The surface covered by this nanobody is a stretch of strands and neighbouring loops on a rosid protein, protein phosphatase 1 regulatory subunit pprA-like. Aromatic and acidic side chains lie side by side across it. Every structure and outcome here is a computer prediction, not a measurement.

Target sequence: MQGCVALEELYLSHNGITKMEGLSSLVNLRVLDVSSNKLTSVDDIANLTQLEDLWLNDNQIQSLEGFAEAVAGSREKLTTIYLENNPCAKLPNYTAILREIFPNVQQVDSSVFS

Starting nanobody: DVQLVESGGGLVQPGGSLRLSCAASESISGIRNMAWYRQGPGEQRELVAVISSIGYAYYADSVKGRFTISRDNAKNMVYLLMSNLRPEDTAVYYCNRRAREPWGQGTQVTVSS

Backbone model:
Amino acid sequence: MQGCVALEELYLSHNGITKMEGLSSLVNLRVLDVSSNKLTSVDDIANLTQLEDLWLNDNQIQSLEGFAEAVAGSREKLTTIYLENNPCAKLPNYTAILREIFPNVQQVDSSVFS
Amino acid sequence: DVQLVESGGGLVQPGGSLRLSCAASESISGIRNMAWYRQGPGEQRELVAVISSIGYAYYADSVKGRFTISRDNAKNMVYLLMSNLRPEDTAVYYCNRRAREPWGQGTQVTVSS
Repeated sequence: MQGCVALEELYLSHNGITKMEGLSSLVNLRVLDVSSNKLTSVDDIANLTQLEDLWLNDNQIQSLEGFAEAVAGSREKLTTIYLENNPCAKLPNYTAILREIFPNVQQVDSSVFS
Repeated sequence: DVQLVESGGGLVQPGGSLRLSCAASESISGIRNMAWYRQGPGEQRELVAVISSIGYAYYADSVKGRFTISRDNAKNMVYLLMSNLRPEDTAVYYCNRRAREPWGQGTQVTVSS
């Protein structure tokens, strides 16, 4: 497991995953794809400071409460997030909340910011 | 600097199909994501589809089930197969690796009867 520290991209889409674990040692990750799983929360990635692309779409994440803390390490570098098709994507001001969490984000789902 | 050249646009009737091509100036096998964006008259640019280095794709809701993105790393090509086209799909389509400068000239798709 710890021998994967050099890994920069991890693709775990369509795997029936219910809980994010085993990710905290992957400090060089720039792309993490956990889309199309059964996640209800975002865990184990708060210390990842190199993330640029985060794919969380098509899961069961209910709210954005605690989300800023869950992704705190990637606040500065994240440019692209996919979180559509989760219950949390129905929240009022959903996109604005994500832009506050990630001030340098260039894209949320299909919305592009110049 | 990867330069991307879009082609394959044209005038089509509603319900028609087009295949857009994006030729890259250098290898795309090391590029994580390749994407198609579009900008309609008087509109902001939006993502149409993105495909990861290992072939997983995400589509905007407005095109799901009608458009297919693909990439051919050996040929340094990215494609967008557009089916069942609607007037709302009228736009300049751009290929890019992310939603920022530089943008190419794009390729015009016009869906009109």

Residues are numbered sequentially along each chain, without an antibody numbering scheme. All changes are in the nanobody, and each variant was built on the best design so far.

## Variant 1: S53D

S53, in CDR2, had no steady contact with the target. The binding prediction for S53D was a loss. The variant could not be placed reliably on the target, so its contacts are unknown. One possible cause is repulsion between the added aspartate and the target's nearby E9.

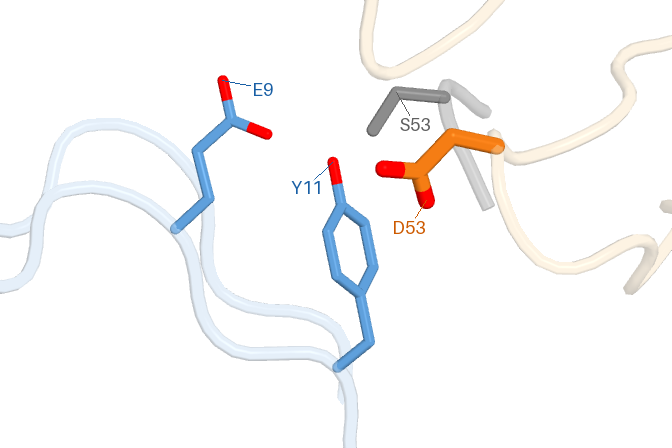
S53D near the target's E9 and Y11, with the old side chain gray, the new one orange and target residues blue. Here and below, any dashes link polar atoms that lie close in one sampled model; the text goes by what most predictions agree on, which may be fewer bonds.

## Variant 2: Y56T

Y56, also in CDR2, rested against the target's loop residues S13 and H14. Carrying Y56T, the modelled complex appeared more stable, and the change was kept. The smaller threonine only grazed the target's S13, D33, S35 and W55. The tyrosine's packing seemed dispensable in this setting, but the contacts do not explain the gain.

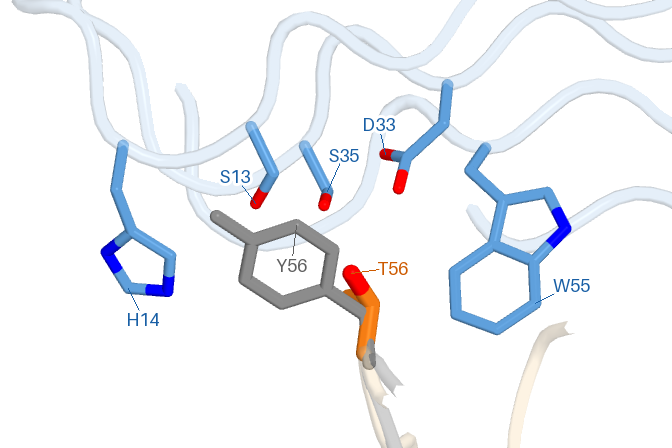
Y56T with the target's S13, H14, D33, S35 and W55.

## Variant 3: V50L+I54H

In CDR2, V50 sat against the target's W55 and Y82, and I54 against its Y11. The V50L+I54H variant was predicted to be a far weaker binder. No dependable pose emerged. Leucine may have crowded the two rings, or histidine may have been too polar a replacement for isoleucine, but neither was tested alone.

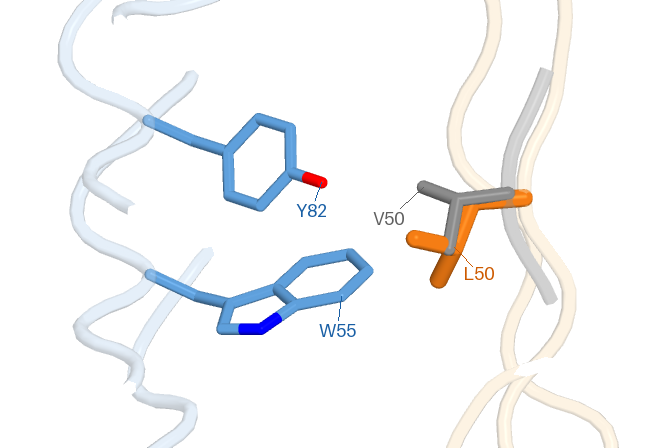
V50L beside the target's W55 and Y82.

## Variant 4: N33F

N33, in CDR1, formed a hydrogen bond with the target's D53. Modelling N33F suggested better binding, and it joined Y56T in the best design so far. The phenylalanine lay against the target's V31, D53 and W55. Covering this partly hydrophobic patch probably outweighed the loss of both the asparagine's hydrogen bond and another between the nanobody's Y37 and the target's Q107.

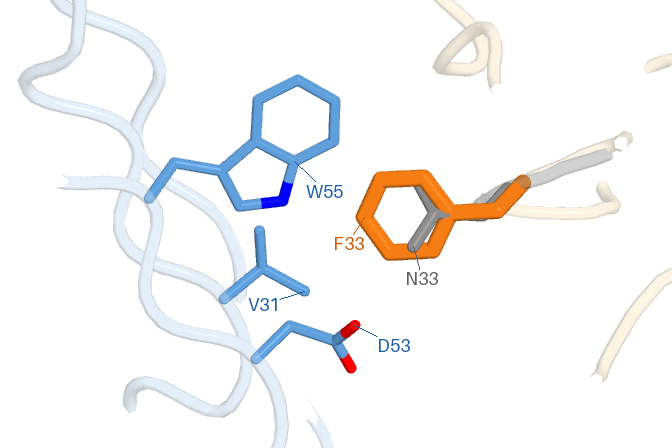
N33F with the target's V31, D53 and W55.

## Variant 5: S52P

S52, in CDR2, just brushed the target's Y11. For S52P, the computed result was a loss of binding. Proline made no steady contact, although the nanobody's Y58 gained packing against the target's E84. Proline restricts the backbone, and in this version of the loop it may have done so without offering anything in return.

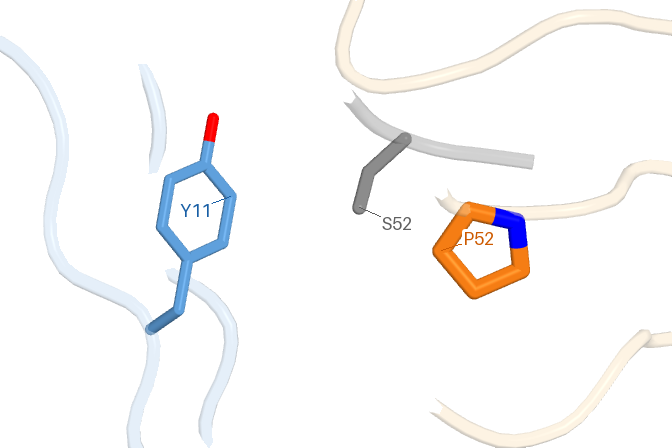
S52P near the target's Y11.

## Variant 6: R32L+A57S

R32, in CDR1, formed salt bridges with the target's E8 and E9 and packed against E9, though it also lay near the target's positive R30. A57, in CDR2, lightly touched the target's W55. With R32L+A57S, the predicted complex looked less stable.

Leucine kept the packing on E9 but could not form salt bridges, while serine touched W55 as lightly as before. The nanobody's R98 also came close to the target's R30. Poorer charge matching is a plausible cause, though the two changes cannot be separated.

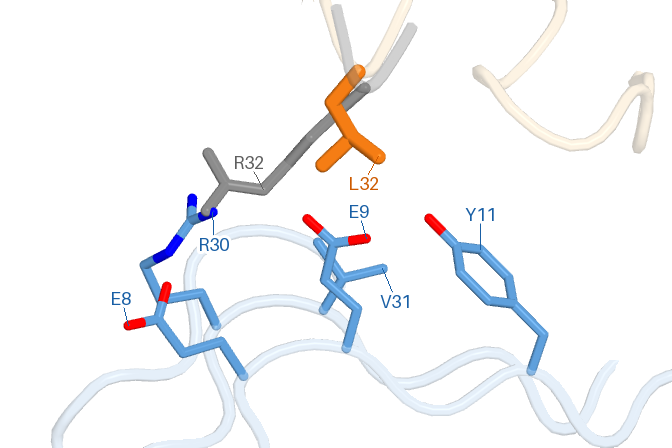
R32L with the target's E8, E9, Y11, R30 and V31.

## Variant 7: F33W+I54L+Y58W

F33 covered the target's V31, D53 and W55, and I54 met its Y11. Y58, in CDR2, lay across the target's W55, N57, Y82 and D109. The F33W+I54L+Y58W variant was expected to bind far more weakly. Its position on the target was too uncertain to read contacts from. Two tryptophans may have been too bulky, though the reshaped side chain at 54 could also have contributed.

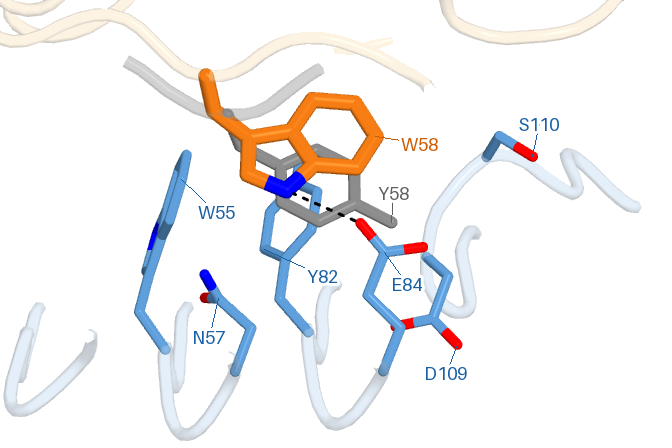
Y58W with the target's W55, N57, Y82, E84, D109 and S110.

## Variant 8: F33N+S52V

F33 packed against the target's V31, D53 and W55, while S52 skimmed its Y11. Calculations on F33N+S52V pointed to poorer binding. Asparagine recovered its hydrogen bond to the target's D53, and valine reached W55. Since N33F had helped on its own, removing the ring was the likely cost, and valine's new contact did not make up for it.

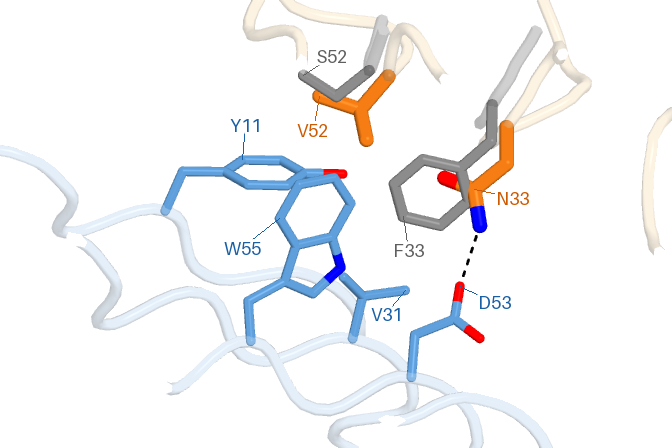
F33N and S52V with the target's Y11, V31, D53 and W55.

## Variant 9: V50P+T56P+R100G

V50 leaned on the target's W55 and Y82, and T56 grazed its S13, D33 and W55. R100, in CDR3, made only glancing contact with the target's Q106. The prediction for V50P+T56P+R100G was a loss.

P50 only brushed the target's Y82, and P56 had no steady partner. The backbone of G100 hydrogen-bonded to the target's Q106, and the nanobody's A57 settled against W55. Reduced packing at 50, or strain from two prolines in CDR2, may have outweighed these additions.

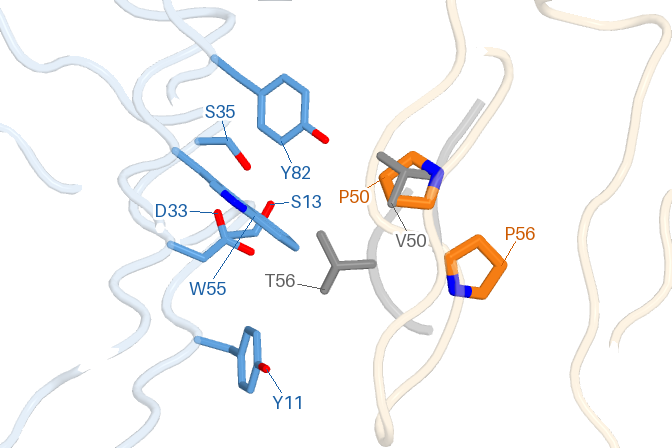
V50P and T56P with the target's Y11, S13, D33, S35, W55 and Y82.

## Variant 10: S53F+I54V

S53 lightly touched the target's E9 and Y11, and I54 packed against Y11. Carrying S53F+I54V, the modelled complex appeared about as stable as the best design so far, which stayed in place. Phenylalanine made the same faint contacts as serine, valine still met Y11, and the nanobody's Y58 gained packing on the target's E84. The added ring apparently found little to cover.

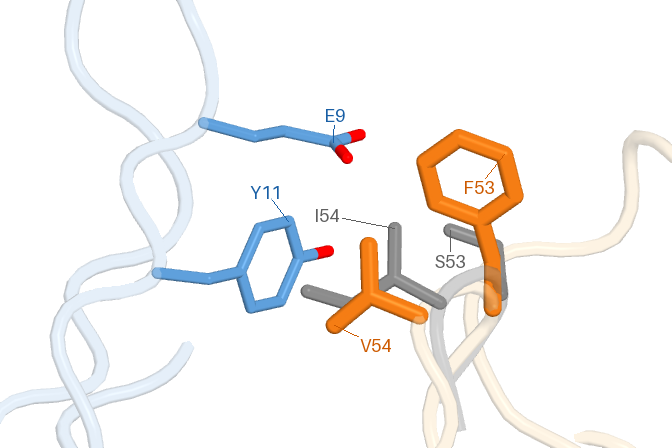
I54V and S53F beside the target's E9 and Y11.

## Variant 11: S53D+Y58T+A99V

S53 skimmed the target's E9 and Y11, and Y58 spanned its W55, N57, Y82 and D109. A99, in CDR3, sat against the target's V112. The S53D+Y58T+A99V variant came out as a far weaker binder in the prediction. It had no trustworthy pose. S53D had already hurt alone, and removing the broad ring at 58 may have compounded that, while the effect of A99V is unknown.

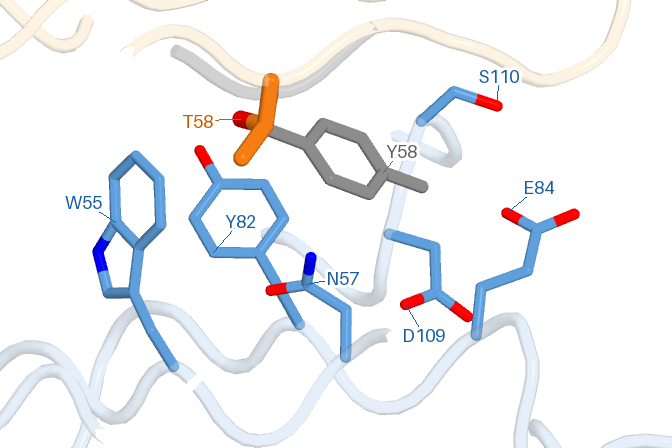
Y58T laid onto the earlier design's pose, with the target's W55, N57, Y82, E84, D109 and S110.

## Variant 12: Y58R

Y58 packed against the target's W55, N57, Y82 and D109. Modelling Y58R indicated poorer binding. Arginine kept contact with W55, formed a salt bridge with the target's D33 and hydrogen-bonded to its S13 and S35. These new polar links apparently did not replace what the tyrosine ring provided. Charged groups are costly to strip of water, so a new salt bridge need not be a net gain.

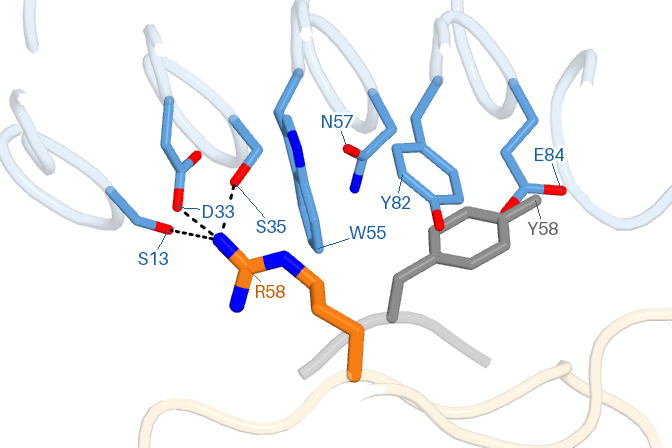
Y58R with the target's S13, D33, S35, W55, N57, Y82 and E84.

## Variant 13: S53G+E101G

S53 just reached the target's E9 and Y11, while E101, in CDR3, had no steady partner. The computed verdict on S53G+E101G was a gain, and both changes were carried forward. Neither glycine touched the target steadily, so contacts do not explain the result. Removing a negative charge near an acidic surface may have helped, as may the extra backbone freedom in either loop.

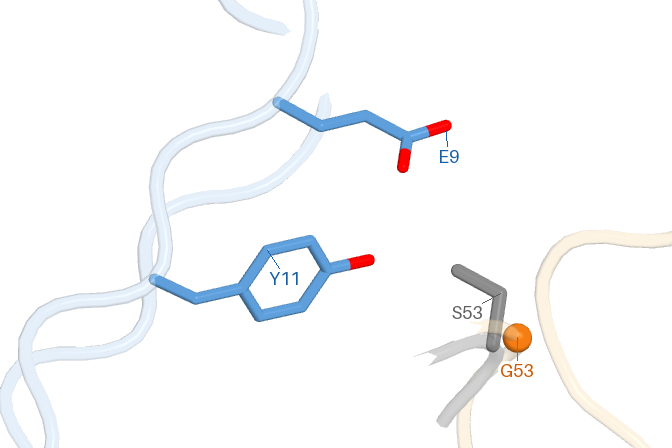
S53G near the target's E9 and Y11.

## Variant 14: I31G+S52P+T56Y

I31, in CDR1, had no steady target contact. S52 now packed against the target's Y11, and T56 grazed its Y11, D33 and W55. With I31G+S52P+T56Y, the predicted complex looked more stable, and this became the best design so far.

G31 brushed the target's Y11, P52 packed against Y11 and W55, and the restored Y56 met H14. The backbone of the nanobody's F33 gained a hydrogen bond to Y11, and its Y37 packed against and hydrogen-bonded to the target's Q107. The nanobody's R32 lost its salt bridges to E8 and E9, but also left the like-charged R30.

Earlier, S52P alone had hurt and removing Y56 had helped. The glycines now at 31 and 53 may have let the loops settle differently, though no single change can take the credit.

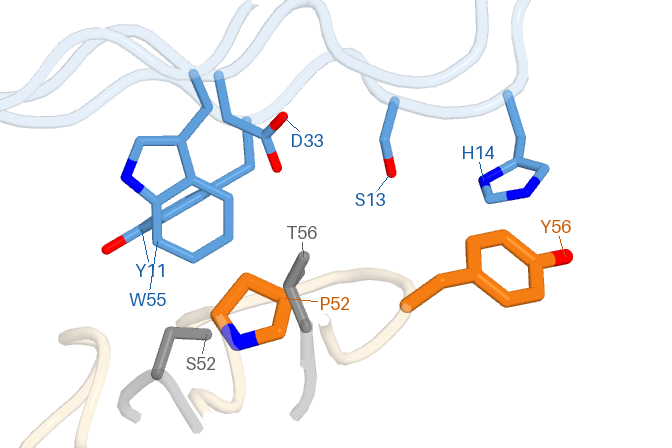
S52P and T56Y with the target's Y11, S13, H14, D33 and W55.

## Variant 15: F33K+R98Y

F33 covered the target's Y11, V31, D53 and W55, with a backbone hydrogen bond to Y11. R98, in CDR3, packed against the target's E52 and D53 and formed salt bridges with both. The F33K+R98Y variant was predicted to bind far more weakly.

Both new residues packed only against D53, with lysine also forming a salt bridge to it. The nanobody's Y58 gained contact with the target's D109, while its Y37 lost packing on Q107. Together, the changes probably cost both hydrophobic cover and a well-placed positive charge.

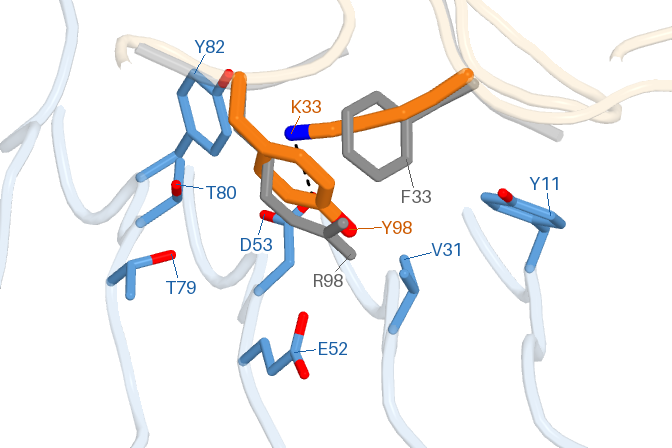
F33K and R98Y with the target's Y11, V31, E52, D53, T79, T80 and Y82.

## Variant 16: G31Y+Y58R+R100Y

G31 brushed the target's Y11, while Y58 packed against its N57 and Y82 and hydrogen-bonded to E84. R100 by now formed a salt bridge with the target's E52, hydrogen-bonded to T79 and Q106, and packed on Q106. Calculations on G31Y+Y58R+R100Y suggested much poorer binding.

Neither new tyrosine found a steady partner. R58 formed a salt bridge with the target's D33, packed against W55 and Y82, and hydrogen-bonded to N57. The nanobody's R32 regained its salt bridges, but F33 lost its backbone bond to the target's Y11, Y37 its packing on Q107, and V50 its contact with Y82. Y58R had already hurt alone, and losing R100's polar network likely added to the damage.

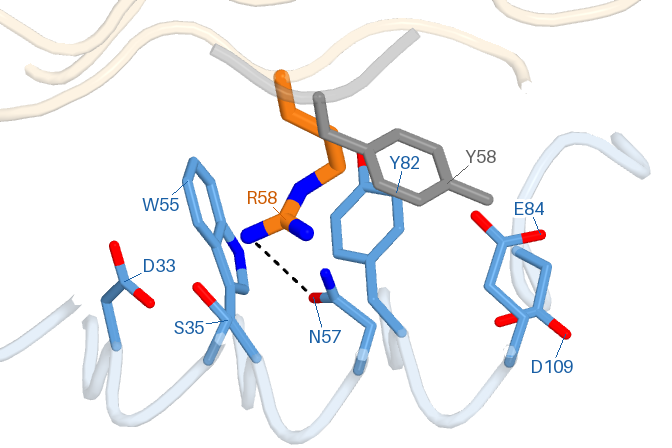
Y58R with the target's D33, S35, W55, N57, Y82, E84 and D109.

## What the predictions favor

The best design overall was variant 14, carrying I31G+N33F+S52P+S53G+E101G, with position 56 back at tyrosine. It was predicted to bind far better than the starting nanobody, with a confidently modelled interface.

Final nanobody: DVQLVESGGGLVQPGGSLRLSCAASESISGGRFMAWYRQGPGEQRELVAVIPGIGYAYYADSVKGRFTISRDNAKNMVYLLMSNLRPEDTAVYYCNRRARGPWGQGTQVTVSS

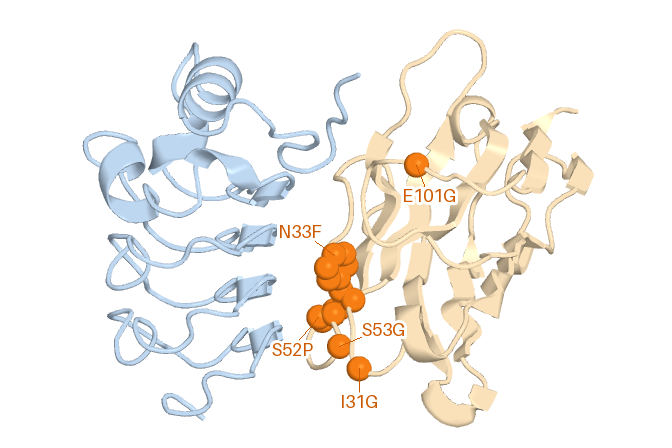
The final complex, with the target pale blue, the nanobody pale orange and side chains that differ from the start as orange spheres.

The predictions favor hydrophobic cover over the target's Y11, V31, W55 and Y82. The clearest evidence is for phenylalanine at nanobody position 33 and tyrosine at 58, each of which beat a more polar alternative in a single change. Compact V50 and P52 filled out this patch, although the preferences at 52 and 56 depended on the surrounding sequence.

Around that patch, the model paired the nanobody's R97 with the target's E9, R98 with E52 and D53, and R100 with E52. Framework residues Y37 and L47 held the target's Q107 and S110, and Y37 and A99 met its V112. These contacts look worth preserving, though none was tested in isolation.

The predictions argue against aspartate at nanobody position 53 and against trading the rings at 33 or 58 for polar side chains, even ones that form salt bridges. More tentatively, since these changes came in groups, they favor glycine at 31, 53 and 101, and discourage tryptophan at 33 and 58, leucine or proline at 50, and removal of the CDR3 arginines.